What makes a better antibody against a NifU domain-containing protein

The target is the NifU domain-containing protein of Salacisavirus pssm2, possibly a single domain of it: MSDNQYEYLKRQHYLATHMELTEENVVRVLEELAPYVEADGGFLQFVEIEEETGYVKVRLGGACETCAMSAMTLKQGIEKKVMSEIPDCVGVVQVL

The starting antibody Fv, numbered sequentially along each chain, is: VH: EVKLEESGGGLVQPGGSMKLSCAASGFTVGDVELDWVRQSPEKGLEWVAEIKSKARNSAIHYAESVKGRFTVSRDDSKSSVYLQMNSLRAEDTGIYYCSGFVFIYWGQGTLVTVSA VL: QVVLTQSPGIMSASPGEKVTITCSASSSVNNMYWFQQKPGTSPKLWIYSTSNLASGVPARFRGSGSGTSYSLTISRMEAEDAATYYCQQDDPTSTTFGGGTKLEIK

Folding the sequences together gives this model.
Amino acid sequence: MSDNQYEYLKRQHYLATHMELTEENVVRVLEELAPYVEADGGFLQFVEIEEETGYVKVRLGGACETCAMSAMTLKQGIEKKVMSEIPDCVGVVQVL
Amino acid sequence: EVKLEESGGGLVQPGGSMKLSCAASGFTVGDVELDWVRQSPEKGLEWVAEIKSKARNSAIHYAESVKGRFTVSRDDSKSSVYLQMNSLRAEDTGIYYCSGFVFIYWGQGTLVTVSA
Amino acid sequence: QVVLTQSPGIMSASPGEKVTITCSASSSVNNMYWFQQKPGTSPKLWIYSTSNLASGVPARFRGSGSGTSYSLTISRMEAEDAATYYCQQDDPTSTTFGGGTKLEIK
């Protein structure tokens, strides 16, 4: 396999396994995480993508502030998952 | 409250089979991704398999070390995910955990010992 | 699959000593994650996205690296830092953990 062919296949695999930074894709990732947050009595909502920076804004609240798992721990897990699946995401910030 | 509880471990001979269960409470198991991870003194933590949510077409992926021998399944009506382990080898010995929310939530684990 | 090799497998450090644990990947990865585990407990997320400390992690911890070479550093060892540390990477088609580094206090 030539070097050019290898790099093409590697890039195609990457694109097939990573999502672009879009509202649809962010919501798709968050929907898989929300049931965990809701089981702890909280909620997780998409707010927006800050287009200039690449930050994803979410609202995380409800009883999560008194959950067995801290709200900051949940936010960091959300950030880990979103950034893993959507590499162009710079980070996740919580808004009120 | 999120709870994950593994069961079904025990002693089995090489070449044998065993089925592990992960009972989940607090959410619908089909709505989330769950992973199987095992732990042994020799290899530490070793990812075994994942099952993705229904929104991701319930896609299943396996570690190369178990592919072809292990099968993951899910039953929403029993709030459970299963790991069917066939053709067991000594190196499959370890504590098997189910884990969720990018390895934030863990069960207590169930011990599998593969020994002659 | 990406193989993660941690070094050393086991080490001891005196209080106040600088500790460095390394994690080598068989091929380039975008980020590295670290978990701390103490006996009888589940692993805890310790460092995420290479250099971000998880909630409650003391500032003496630092993560760094890129490509195939990553590390976890403790600037001044404390007794409570004795634990096993695992590196972990996410590939959308699979996840792998390192074999662990058992860190003991002298």

Every structure and binding outcome here comes from prediction, and none has been measured.

VL Asn30 only grazes the target's Tyr14 and His18. Would it be true to say that Asn30Arg impairs recognition? Not true; predicted recognition improves, and this variant becomes the parent, the design on which further substitutions are made. Arginine hydrogen-bonds to the target's Ser84 backbone and rests against Pro87. Its reach probably outweighs the loss of a contact between VL Leu45 and target Lys80.

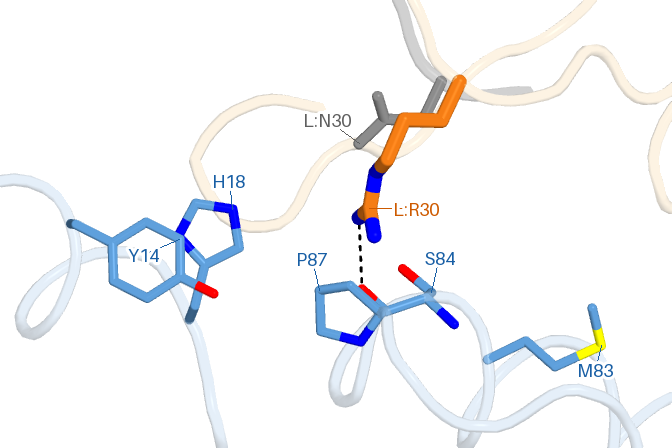
VL Asn30Arg near target Tyr14, His18, Ser84 and Pro87, with the old side chain gray, the new one orange and target residues blue. Here and below, any dashes link polar atoms that lie close in one sampled model; the text counts only contacts that most of the models share.

VH Ser53 lies against target Glu32 and hydrogen-bonds to it through both backbone and side chain. Suppose we introduce Ser53Ile: what happens to binding? Predicted binding falls sharply, so the parent stays. Isoleucine still touches Glu32, but both hydrogen bonds are gone. A branched hydrocarbon seems a poor partner for this carboxylate.

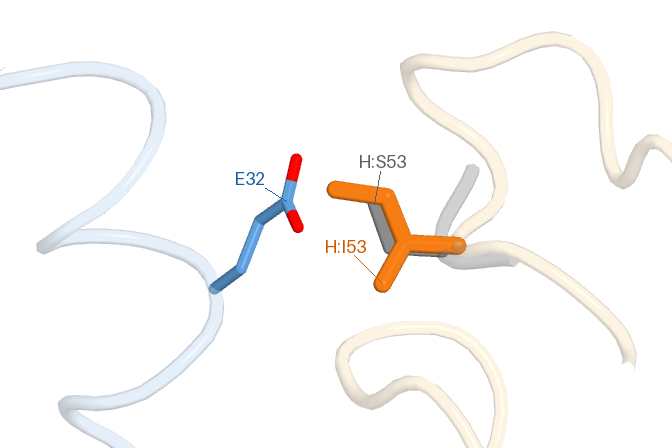
VH Ser53Ile beside target Glu32.

VL Asp90 forms a salt bridge with target Lys80. Is binding gained or reduced with Asp90Glu? Neither; the prediction is about the same, and aspartate stays. Glutamate keeps the bridge and adds a hydrogen bond and packing with target Ser84, while VH Lys52 pairs with target Glu85. The additions bring no clear benefit, suggesting that either acid meets the main need here.

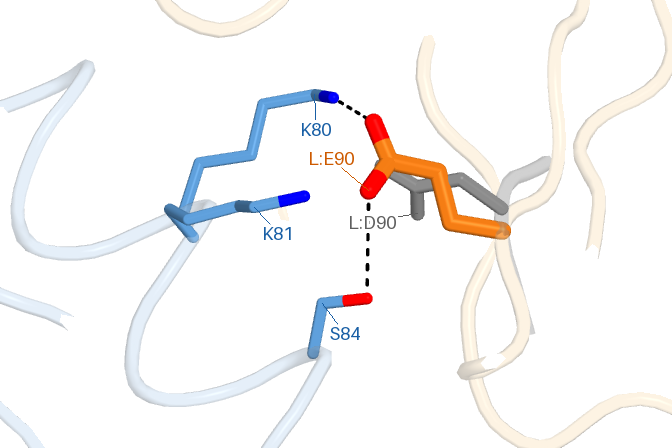
VL Asp90Glu with target Lys80, Lys81 and Ser84.

VL Ser55 touches target Met72, and its backbone hydrogen-bonds to Gln76. Ser55His would weaken recognition: true or false? False; modelled recognition holds steady, and serine is retained. Histidine makes the same contacts, as one might expect when the hydrogen bond does not depend on the side chain.

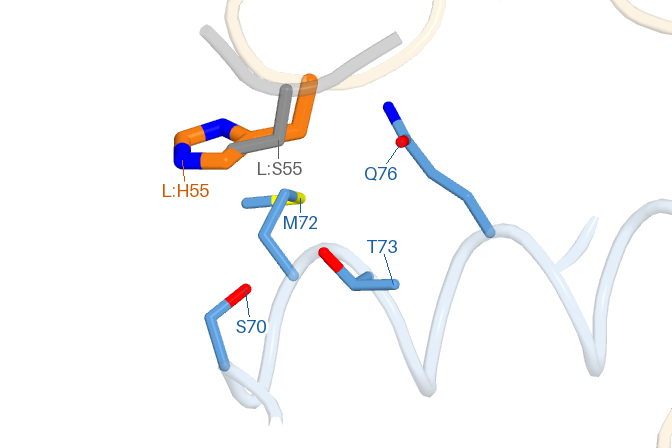
VL Ser55His with target Met72, Thr73 and Gln76.

VH Val102 sits against target Gly77, Lys80 and Lys81. What happens if we introduce Val102Asp? Predicted binding stays about where it was, and the parent is unchanged. Aspartate makes a salt bridge and a backbone hydrogen bond to Lys80, still touches Lys81, and gives up Gly77, which VH Ile104 now reaches. Several close approaches between like charges also disappear. The cost of stripping water from a carboxylate may cancel these gains.

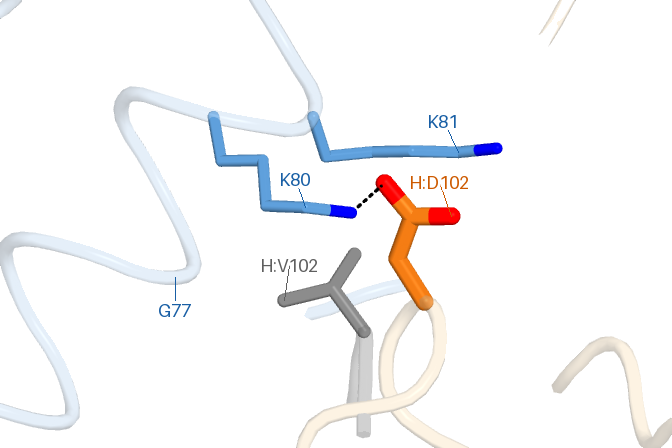
VH Val102Asp with target Gly77, Lys80 and Lys81.

VH Arg56 lies along target Arg28, despite their shared charge, and forms salt bridges with Glu32 and Glu85. Its neighbor VH Ser53 hydrogen-bonds to Glu32. Is binding gained or reduced with Ser53Thr and Arg56Ile together? Greatly reduced, in the prediction, and both are discarded. Ile56 has no lasting contact, and Thr53 touches Glu32 without hydrogen-bonding, even though it has a hydroxyl. Losing this polar network is the likely cause, but we cannot divide the blame.

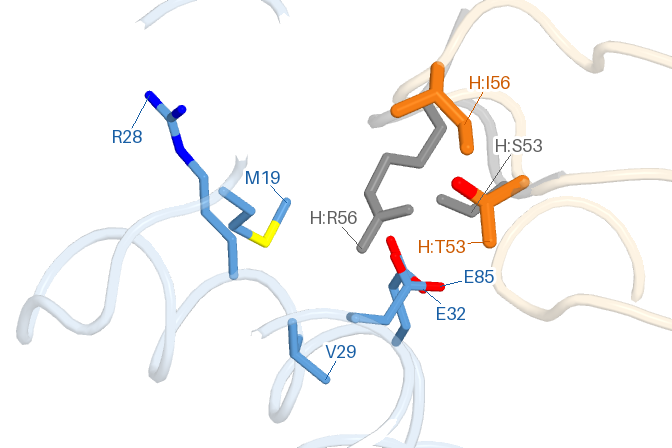
VH Ser53Thr and Arg56Ile with target Arg28, Glu32 and Glu85.

VL Arg30 holds the target's Ser84 backbone and touches Pro87. Is it true that Arg30Trp would impair recognition? True; predicted recognition declines, so arginine stays. Tryptophan lies against target Arg11 and Tyr14 instead, and some contacts elsewhere loosen, including VH Ile104 with target Thr73. Its broad ring apparently cannot make up for the backbone hydrogen bond.

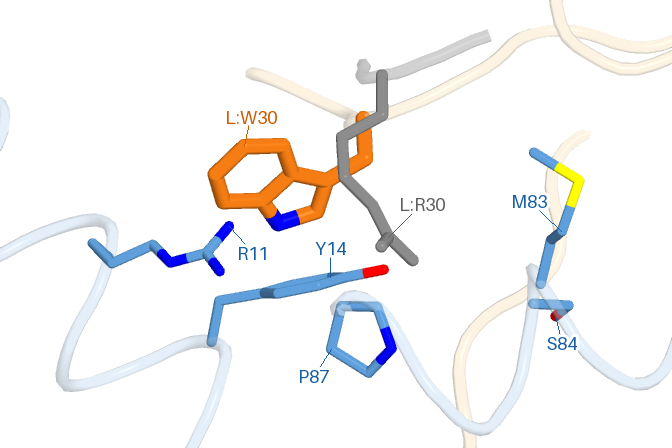
VL Arg30Trp with target Arg11, Tyr14, Ser84 and Pro87.

VL Asn31 has no consistent target contact, and in this parent VL Pro92 just brushes target Thr17 and Ser84. What follows if we introduce Asn31Leu and Pro92Leu? Computed binding increases, and the double variant becomes the parent. Leu31 settles on target Met83 and Leu92 on Thr17 and His18, although VL Thr93 lets go of Thr17. Added nonpolar packing plausibly explains the gain, but neither leucine is tested alone.

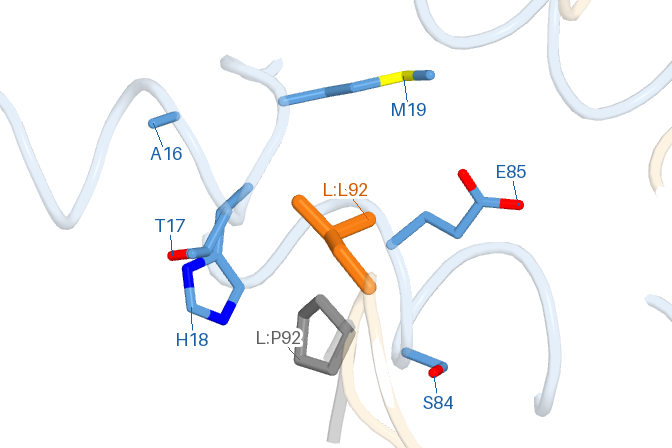
VL Pro92Leu, one of the two substitutions, with target Thr17, His18 and Ser84.

VH Phe27 rests on target Pro35 and Tyr36, and VH Val102 on Gly77, Lys80 and Lys81. Do Phe27Leu and Val102His together gain or reduce binding? They reduce predicted binding severely, and neither is kept. Leu27 loses Pro35, and His102 loses Gly77. Leucine may cover too little surface, or histidine may be too bulky against the helix; the pair cannot tell us which.

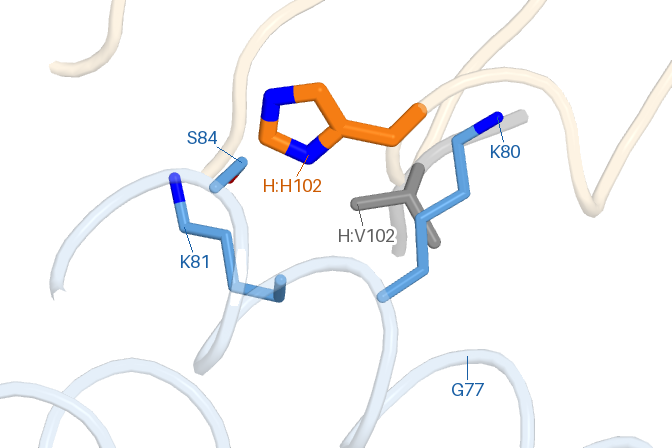
VH Val102His, one of the two substitutions, with target Gly77, Lys80 and Lys81.

VH Ser53 still makes its two hydrogen bonds to target Glu32. Ser53Tyr would impair recognition: true? True, and by a wide margin in the model, so serine remains. Tyrosine touches Glu32 but makes neither bond, and VH Arg56 stops packing against that glutamate. The hydroxyl is probably carried too far out to stand in for serine's.

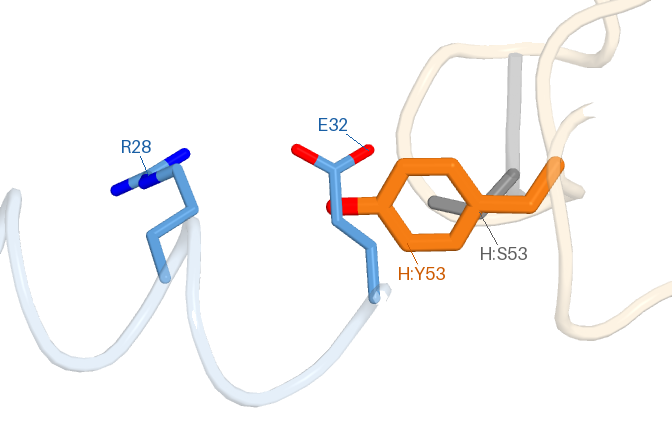
VH Ser53Tyr with target Arg28 and Glu32.

VH Ala55 makes only glancing contact with target Arg28. If we introduce Ala55Ser, what does binding do? It is predicted to stay put, and alanine is kept. Serine merely skims target Glu32, and a hydrogen bond appearing between VL Asp90 and target Ser84 makes no evident difference. Position 55 seems too peripheral for so small a change to matter.

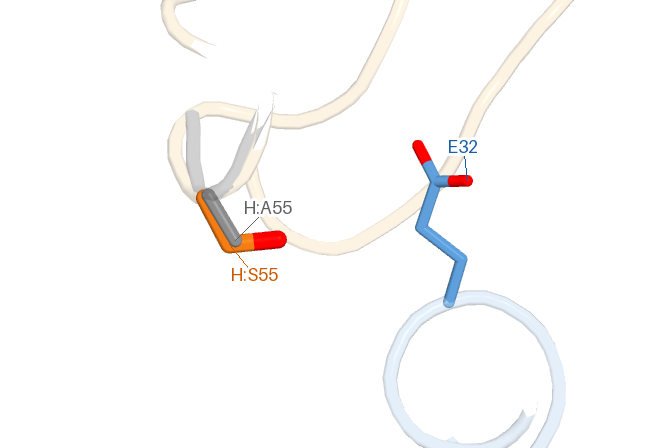
VH Ala55Ser near target Glu32.

VH Ile104 packs against target Met69 and Thr73. Is binding gained or reduced with Ile104Arg? Predicted binding is greatly reduced, and the parent stands. The model finds no reliable placement for the complex, so there are no new contacts to interpret. A long, charged side chain presumably fits badly on this largely nonpolar patch.

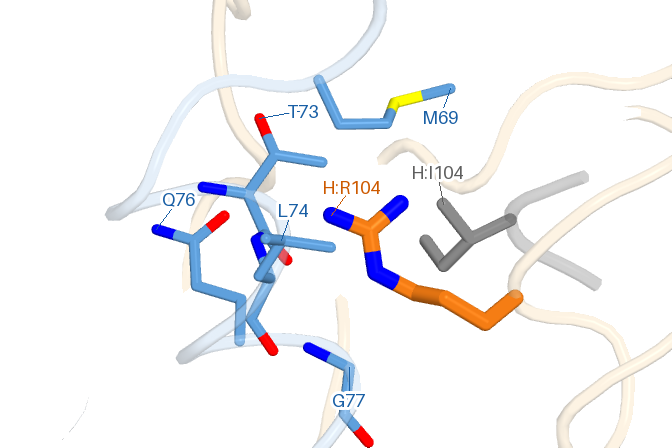
VH Ile104Arg laid onto the parent's pose, with target Met69, Thr73, Leu74 and Gly77.

Return to VH Val102, against target Gly77, Lys80 and Lys81. Would Val102Ala impair recognition, true or false? False; recognition is predicted to improve, and this variant becomes the parent. Alanine touches only Lys80, but VH Ile104 now reaches target Gly77, VH Tyr105 reaches Leu74, and VH Lys52 bridges to Glu85. A smaller side chain may let the loop seat more closely without the cost of burying a charge, which would fit the results with aspartate and histidine.

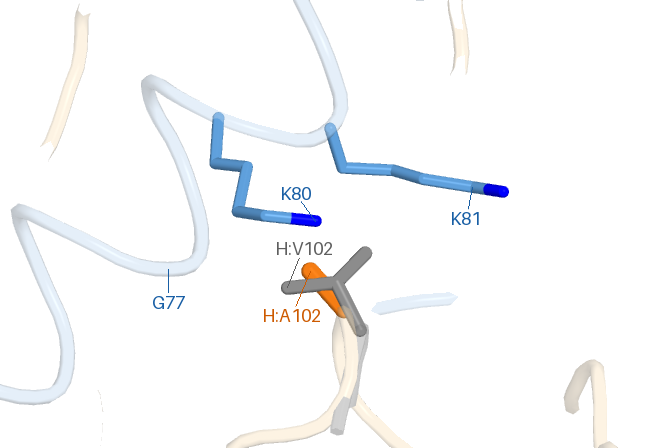
VH Val102Ala with target Gly77, Lys80 and Lys81.

VH Asp31 lightly brushes target Glu31, Glu32 and Pro35, while VH Ala55 now has no stable contact. Suppose we introduce Asp31Lys with Ala55Ser: what happens? Modelled binding hardly moves, and neither is carried forward. Lys31 brushes the same three residues, and Ser55 only grazes target Glu31. Reversing a charge near two glutamates sounds attractive, but no salt bridge forms, perhaps because the lysine remains exposed to water.

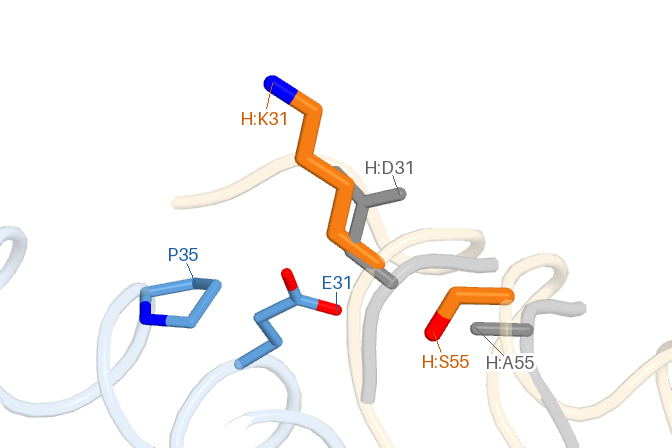
VH Asp31Lys and Ala55Ser with target Glu31 and Pro35.

VH Phe101 nestles among target Leu33, Tyr36, Val37, Leu74, Gly77 and Ile78. VH Tyr105 touches target Tyr36, Met69 and Leu74 and hydrogen-bonds to Asp40. Is binding gained or reduced with Phe101Trp and Tyr105Phe? Heavily reduced, by prediction, so the parent is retained. Trp101 adds hydrogen bonds to Tyr36 and Gly77 but loses Val37, while Phe105 loses Leu74 and the bond to Asp40. The bridge from VH Lys52 to target Glu85 also goes. An overfilled pocket, the missing hydroxyl or both could be responsible.

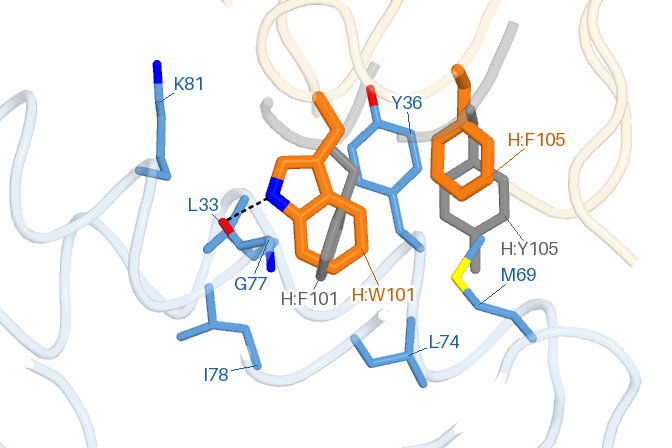
VH Phe101Trp and Tyr105Phe with target Leu33, Tyr36, Met69, Leu74, Gly77 and Ile78.

In the parent carrying VH Ala102, VH Ser53 keeps both hydrogen bonds to target Glu32. Is it true that Ser53Tyr impairs recognition in this setting? True; predicted recognition again drops steeply, and serine stays. This time tyrosine hydrogen-bonds to target Glu31 and the Arg28 backbone. Yet it only packs against Glu32, and VH Arg56 loses its packing on Arg28 and Glu32. The new bonds apparently cannot replace the arrangement they disturb.

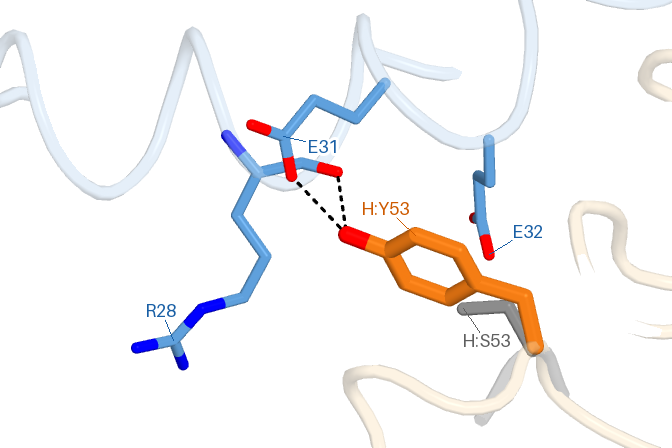
VH Ser53Tyr with target Arg28, Glu31 and Glu32.

The best design overall carries VL Asn30Arg, Asn31Leu and Pro92Leu with VH Val102Ala. Its interface is modelled with confidence, and its predicted binding is far better than at the start: VH: EVKLEESGGGLVQPGGSMKLSCAASGFTVGDVELDWVRQSPEKGLEWVAEIKSKARNSAIHYAESVKGRFTVSRDDSKSSVYLQMNSLRAEDTGIYYCSGFAFIYWGQGTLVTVSA VL: QVVLTQSPGIMSASPGEKVTITCSASSSVRLMYWFQQKPGTSPKLWIYSTSNLASGVPARFRGSGSGTSYSLTISRMEAEDAATYYCQQDDLTSTTFGGGTKLEIK

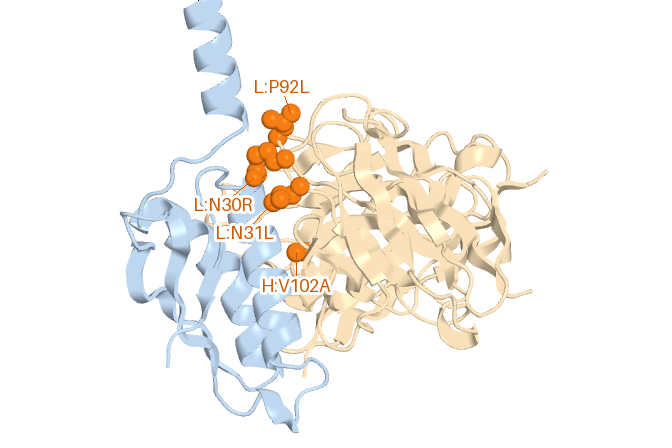
The whole final complex, with the target pale blue, the antibody pale orange and side chains that differ from the start as orange spheres.

What, then, does this target want? The predictions favor a nonpolar core, with VH Phe101 in the pocket between the target's helices, VH Phe27 and Val32 over target Pro35 and Tyr36, and VH Ile104 against target Met69, Thr73 and Gly77. VH Tyr105 adds a ring and a hydroxyl for target Asp40, and a small, uncharged side chain does best at VH position 102.

Around that core, they favor VH Ser53 at target Glu32, VH Arg56 bridging to Glu32 and Glu85, and an acid at VL position 90 for target Lys80. VL Arg30 supplies a long hydrogen-bond donor, which in the final model reaches the target's Met83 backbone. The VL leucines at 31 and 92 are favored as a pair, though only Leu31 keeps a clear contact in that model, with target Met83.

The predictions argue against larger residues at VH position 53, arginine at VH position 104 and tryptophan at VL position 30. They also disfavor the paired changes at VH positions 53 and 56, 27 and 102, and 101 and 105, without isolating a culprit. The substitutions tried at VH positions 31 and 55 and VL position 55 make little predicted difference.